User: The target is an HTH LytTR-type domain-containing protein from Clostridium: MLKKNKLVELDSKCFYCKKDKGEGEEVIPLEQIKYVNIKRRNIYVLVKGEEVFIKRFTLPNVKDKYILEQMIEREIIYYFKDITNMCYSYYIYGESKNTLEIMIFCLNCNGISKIKDIALKNNLKAVWIIQNIFLEYFSKHILQRQFVFMCNYEDNLYLVACKEKCIVATKTLKLLSDKINLSCILEDFLKECCEKDISMNNTNIYVVNIEKEYLKPLDKKHICIDLGTINKQEFNAYMERRLKV

The starting design is a 64-residue minibinder: MRRELLSEQLSRDFEGNPVRTRLWRETDDDGDKRYYLEIVITEKDDDGEPFDIRFFPFLYYEKR

Folding the sequences together gives this model.
């Protein structure tokens, strides 16, 4: 019996989906996805190995929506020179007489145009980023409003800064070397946050899938809380429960 | 569990496509609240027919 909901994972090179019968995954190169029709099912895409750019800023309270959107676009272009593979939006979370408080969200990756190809051929219901799923999975154990989350999964190191229980910065690194200095990586990330006017002083560092030998140097400078592990089997089981229909 | 739409903002992306940004609140049986954004971009296919792409770029949560 075919399940109504189908999860498709996307990285920089391929789409992956679990076979309906038997074991393993079907691997679909990015350029071939436009020819694929996944049998009249509800499709959910999970983006792996990418960063979400998030920025908060204040703009004048401009009543002309067209002018406002031009101001927002200039802020985005300032950070990115090439927007051809970008999905972005903004949200006004505060307003006063003279100012607007704006949050922008950008996902800029090679797979974005290919998500459109899925939507053209299939009933695409949602696109998720894996960082949000990790935060959801471990949310029962994260009690603080401000924290850094660091998760090693499938050769990617995901760093997420949260403030007021909202993601405010991400960094994703492909672990290509046997020489991994997590302390330097974390400090570089915190410095990048500070450069964006995001202070993460005295924040707890939650870690997942990090062996204790690598945690020791981090504990010298930071309060690290080990949330344990999640492997691919556990992750897939969680996603199946999340999509159960 | 109860799910509520708290707000919807209309805008356009860089290419002029309509964008709807929705703030949702989910309240579980224990009274804990989870907030998330849904971004819906409406694009057109080769025949000019509209279709939606839905992104969920972040999760905000609050525990009591």
């Amino acid at each position: 019996m075919l399940k109504k909901n189908k999860l498709v994972e996307l990285d920089s090179k391929c789409f992956y989906c679990k076979k309906d019968k038997g074991e393993g995954e079907e691997v679909i190169p990015l350029e071939q996805i436009k020819y694929v029709n996944i049998k009249r099912r509800n499709i959910y895409v999970l983006v792996k190995g990418e960063e979400v750019f998030i920025k908060r800023f204040t703009l004048p309270n401009v009543k002309d929506k067209y002018i406002l959107e031009q101001m927002i676009e200039r802020e985005i272009i300032y950070y990115f020179k090439d927007i051809t593979n970008m999905c972005y939006s903004y949200y006004i979370y505060g307003e006063s007489k003279n100012t607007l408080e704006i949050m922008i969200f950008c996902l800029n990756c090679n797979g974005i145009s290919k998500i459109k190809d899925i939507a053209l051929k299939n009933n695409l219901k949602a696109v998720w980023i894996i960082q949000n799923i990790f935060l959801e999975y471990f949310s029962k154990h994260i009690l603080q409003r401000q924290f850094v989350f660091m998760c090693n999964y499938e050769d990617n190191l995901y760093l997420v800064a949260c403030k007021e229980k909202c993601i405010v910065a991400t960094k994703t690194l492909k672990l290509l070397s046997d020489k991994i200095n997590l302390s330097c990586i974390l400090e570089d990330f915190l410095k990048e946050c500070c450069e964006k006017d995001i202070s993460m002083n005295n924040t707890n560092i939650y870690v997942v899938n990090i062996e204790k030998e690598y945690l020791k140097p981090l504990d010298k400078k930071h309060i690290c809380i080990d949330l344990g592990t999640i492997n691919k089997q556990e992750f897939n089981a969680y996603m199946e429960r999340r999509l159960k229909v | 569990m109860r799910r509520e739409l708290l707000s919807e903002q209309l805008s356009r992306d860089f290419e002029g496509n309509p964008v709807r940004t929705r703030l949702w609140r989910e309240t579980d049986d224990d009274g804990d609240k989870r907030y998330y954004l849904e971004i819906v971009i409406t694009e057109k296919d080769d025949d000019g027919e509209p279709f939606d792409i839905r992104f969920f770029p972040f999760l905000y949560y609050e525990k009591r």

How does it sit?

Reply: Every structure and binding change here is a computed prediction, unconfirmed by measurement. The binder lays a four-stranded sheet against the target. Its first three strands cover the target strand around S89 to I92, while its fourth pairs backbone to backbone with target V127 and continues past the helix bearing N132 and E136. Binder F14, in a loop, nestles among target E73, I77, I83 and Y88.

User: Tell me if Q9I, F14Y and F55M together compromise binding.

Reply: Yes, predicted binding is badly compromised, and no reliable pose emerges. Isoleucine cannot reproduce binder Q9's hydrogen bond to the target's I92 backbone. Tyrosine brings a hydroxyl into F14's largely greasy site, and methionine removes the ring lying against target C87 and V127. Any of these could be responsible.

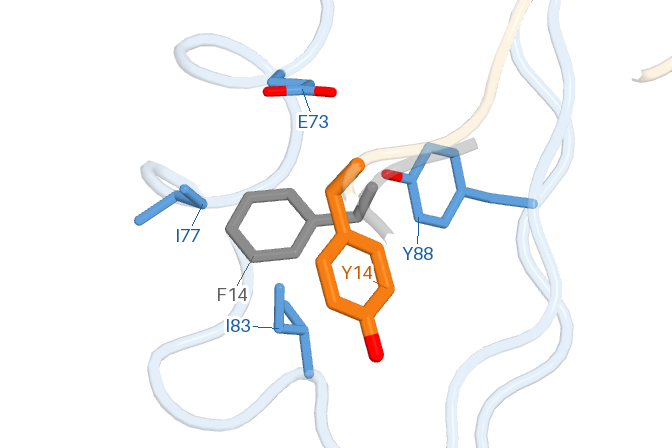
F14Y laid onto the starting pose near target E73, I77, I83 and Y88, with the old side chain gray, the new orange and target residues blue. Throughout, dashed lines are the polar contacts of just the one model drawn; a bond that most other predictions lack is treated as absent in the text.

User: Do F51Q and Y61V leave binding better or worse than the incumbent's?

Reply: Worse, by prediction, with no dependable pose. Binder F51 rests on target K116, A119 and L120, a patch that plausibly prefers a ring to a polar amide. Binder Y61 only grazes the target, but its share of the loss is unknown.

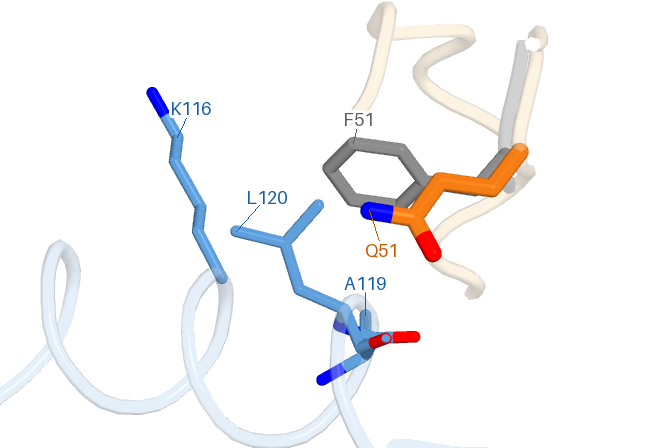
F51Q beside target K116, A119 and L120.

User: Is S7D likely to make the binder stickier?

Reply: Yes, it is predicted to be much stickier, and this mutant becomes the incumbent. Aspartate keeps serine's hydrogen bond to target Y91 and also presses against that residue. A carboxylate is a good acceptor for a tyrosine hydroxyl, which may help. Elsewhere, binder D30 gains a salt bridge with target K140.

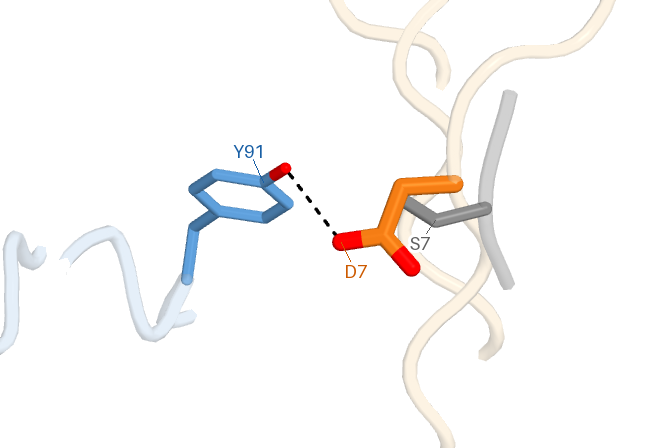
S7D beside target Y91.

User: Summarise the binding consequence of T21I.

Reply: Greatly reduced binding is predicted. Binder T21 hydrogen-bonds to target S89 and touches Y91, whereas isoleucine keeps only the Y91 contact. Binder I39 newly reaches target F105, but in this setting that apparently cannot repay the lost bond.

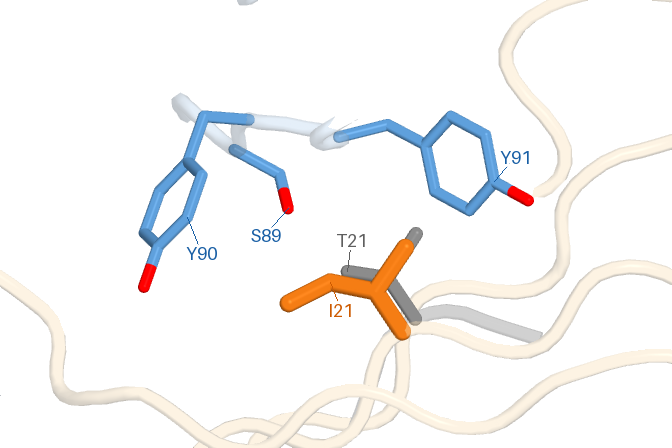
T21I beside target S89, Y90 and Y91.

User: Tell me if Y36F, Y60D and K63P compromise binding.

Reply: Yes, the modelled binding weakens. Binder Y60 lies against target K165 and C166, which the short aspartate hardly reaches. Proline gives up K63's contact with target K140, and position 36 has no lasting contact either way. Despite some new packing elsewhere, salt bridges from binder D30 and E62 to target K140 and K165 also disappear, so the blame cannot be narrowed.

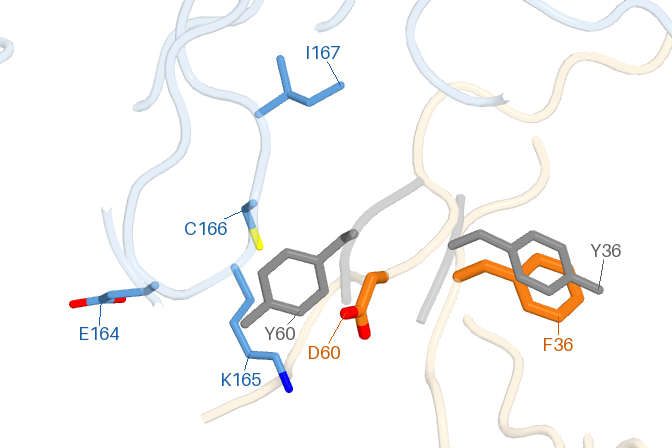
Y60D and Y36F, with target E164, K165, C166 and I167.

User: With L10M, S11D and L59V, is binding better or worse than the incumbent's?

Reply: Far worse in the prediction, which finds no trustworthy pose. Binder L10 bonds to target K65 through its backbone, something methionine could also do. Aspartate puts a charge where S11 meets target Y90, and valine shortens L59, which touches target N132, L135 and E136. Those two are plausible, unproven causes.

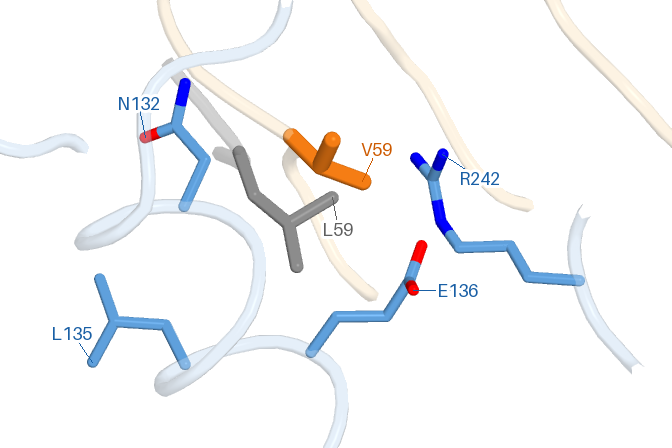
L59V with target N132, L135, E136 and R242.

User: Are Q9E, L37S and E43D likely to make it stickier?

Reply: No, it is expected to be far less sticky, and the pose is uncertain. Glutamate lacks the amide hydrogens Q9 can offer target I92. Serine strips away L37's hydrophobic contact with target Y91 and F105. Aspartate keeps E43's charge but may fall short of its salt-bridge partner, target K116.

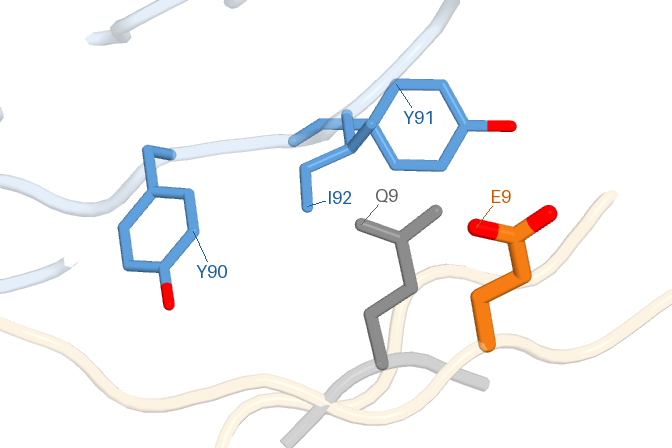
Q9E beside target Y90, Y91 and I92.

User: What is the binding consequence of Q9R, D32W and F51L?

Reply: Sharply reduced binding is expected, with no credible pose. Arginine is longer than Q9 and charged, so it may fit poorly by target Y91 and I92. Leucine offers target K116, A119 and L120 less surface than F51, and tryptophan adds bulk where D32 merely brushes target K140. Their effects cannot be separated.

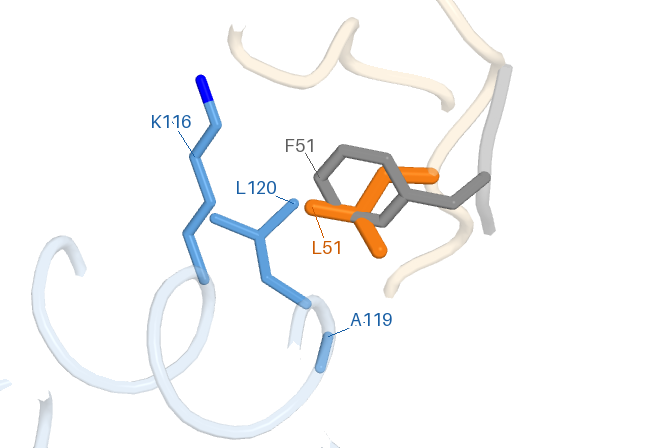
F51L beside target K116, A119 and L120.

User: Tell me if L10E compromises binding.

Reply: No, predicted binding is intact and about the same, so the incumbent stays. The hydrogen bond to target K65 comes from the binder's backbone and survives, which probably explains the tolerance. Binder F51 loses touch with target K116 at no evident cost.

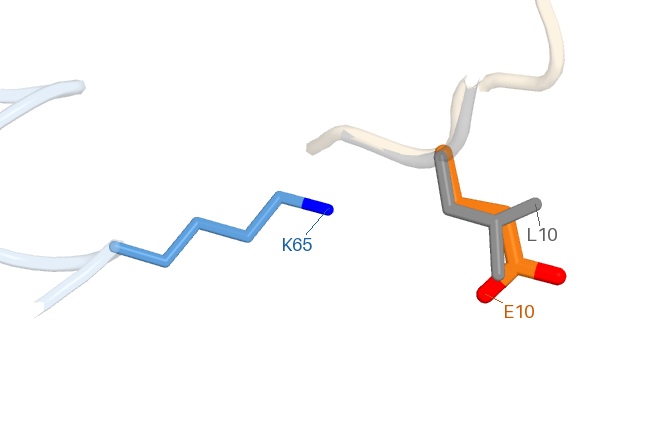
L10E beside target K65.

User: Tell me whether T21L, F56Y and Y60W leave the binder holding the target better or worse than the incumbent does.

Reply: Far worse, as computed, and no pose is convincing. Leucine cannot make T21's hydrogen bond to target S89. The other replacements enlarge rings already in contact, F56 with target A126 and W128, and Y60 with target K165 and C166. Crowding is possible, but the cause is unresolved.

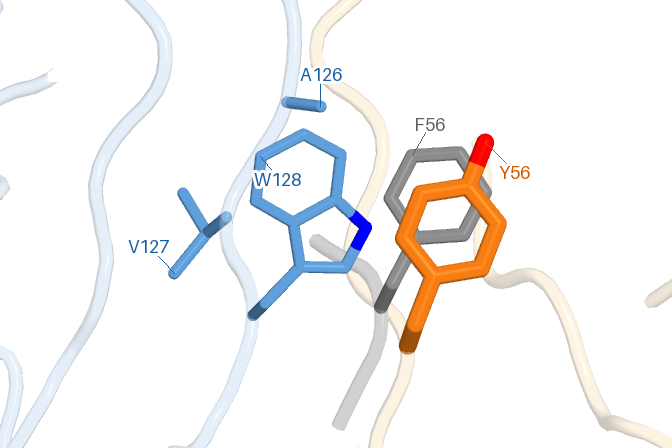
F56Y beside target A126, V127 and W128.

User: Is F14L likely to make the binder stickier?

Reply: No, it is modelled as less sticky. In the incumbent, F14 touches target E73, I76, I83 and Y88. Leucine keeps E73 and I83, trades I76 for I77, and meets Y88 through a backbone hydrogen bond instead of packing. Binder F51 and F58 also lose contact with target K116 and F105, respectively, so the smaller side chain may shift the overall seating.

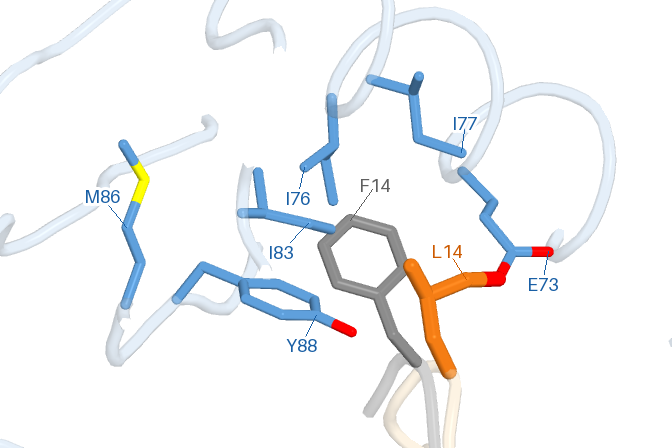
F14L among target E73, I76, I77, I83, M86 and Y88.

User: Summarise the consequence of combining F14L, T21I and P57V.

Reply: Enhanced binding is predicted, and all three pass into the new incumbent. L14 now lies against target E73, I83 and Y88, while I21 spans target S89, Y90 and Y91 without the old hydrogen bond. V57 reaches target F105, and binder F58 takes over P57's backbone bond to target N132. Binder R54 gains a bond to target K125's backbone, though R34 loses its salt bridge with target E136.

F14L and T21I each weaken predicted binding alone, so context matters. Valine suits a strand better than proline and may reseat the sheet in a way that accommodates both, but P57V is not tested by itself.

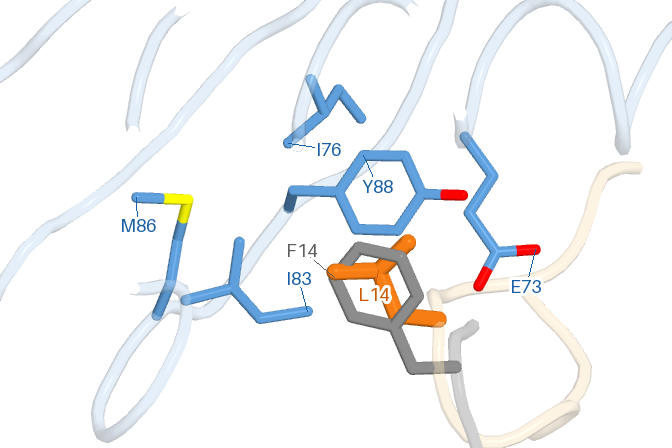
F14L among target E73, I76, I83, M86 and Y88.

User: Tell me if Q9E alone compromises binding.

Reply: Yes, severely, according to the prediction. Glutamate still touches target Y91 but loses both the packing and the backbone hydrogen bond with I92. Glutamine and glutamate are nearly the same shape, so the likely difference is that the amide can donate to a backbone carbonyl and the carboxylate cannot.

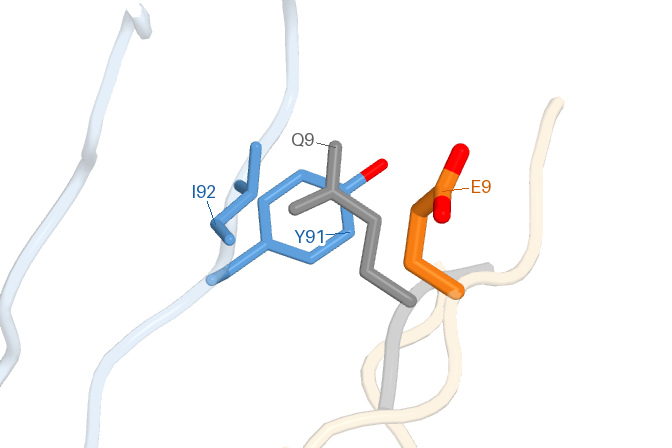
Q9E beside target Y91 and I92.

User: Does F58L leave binding better or worse than the incumbent's?

Reply: Far worse, the model suggests. Binder F58 stretches across target N132, L135, E136 and S139. Leucine retains only N132 and E136 and loses the backbone bond to N132. Binder R34 regains its salt bridge, but R54's bond to target K125 goes. The broad ring seems necessary to cover this helix face.

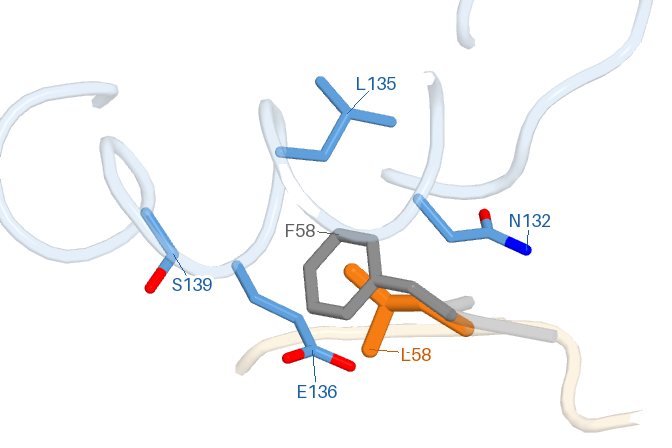
F58L beside target N132, L135, E136 and S139.

User: Are S11K and F56I likely to make it stickier?

Reply: No, the prediction has it less sticky. Lysine preserves position 11's contact with target Y90. Isoleucine keeps the backbone pairing with target V127 and the W128 contact, but loses A126 and F56's backbone bond to N132. Binder R34 also ends up near target K140, where like charges may repel. Neither replacement is isolated.

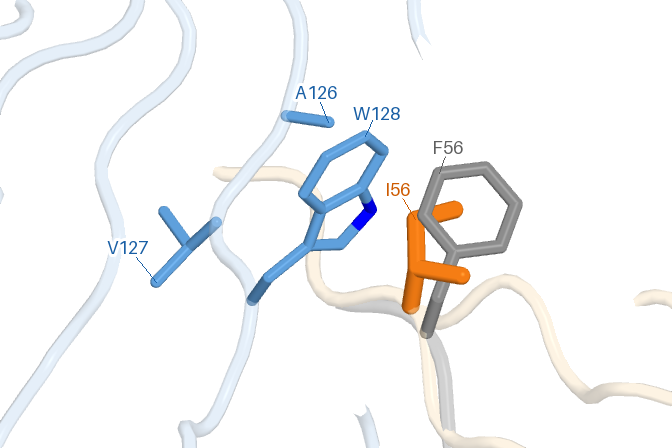
F56I beside target A126, V127 and W128.

User: Summarise the binding consequence of L10E with R34W.

Reply: Enhanced binding is computed, and both replacements are kept. E10 maintains the backbone bond to target K65. Where R34 only skims the target, tryptophan lies against E136 and K140, and binder Y36 gains packing and a hydrogen bond with E136. Binder D28 loses a salt bridge with target K140, and F56 slips off target A126 and W128. Since L10E is neutral in an earlier incumbent, R34W is the likelier contributor, perhaps by covering those long side chains without a competing positive charge.

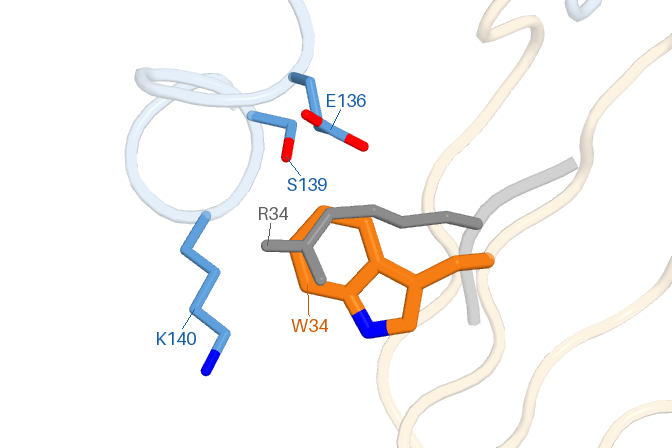
R34W beside target E136, S139 and K140.

User: Which design comes out best, and what does this target want?

Reply: The best carries S7D, L10E, F14L, T21I, R34W and P57V, and is predicted to bind far better than the start, with a confident interface: MRRELLDEQESRDLEGNPVRIRLWRETDDDGDKWYYLEIVITEKDDDGEPFDIRFFVFLYYEKR

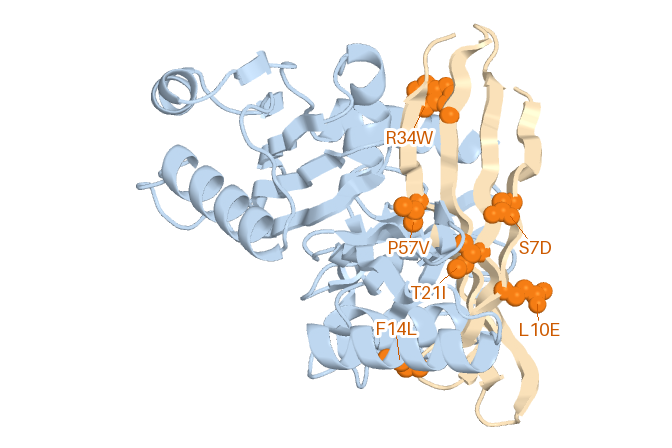
The final complex, with the target pale blue, the binder pale orange and side chains that differ from the start as orange spheres.

Around target Y91 and I92, the predictions favor an aspartate acceptor at binder position 7 and glutamine at 9. Along the target's N132 to K140 helix, they favor broad aromatic side chains, with phenylalanine at binder 58 and probably tryptophan at 34, supported by Y36. Binder L14, I21 and V57 are favored as a hydrophobic set, while position 10 works through its backbone and accepts leucine or glutamate.

The modelled interface also retains the fourth strand's pairing with target V127, binder E43's salt bridge with target K116, and nonpolar contacts from binder L37, F51, F55 and Y60, although replacements at those positions come only in groups. The predictions argue against swapping binder Q9 for an acid, shrinking F58, or introducing F14L or T21I on its own.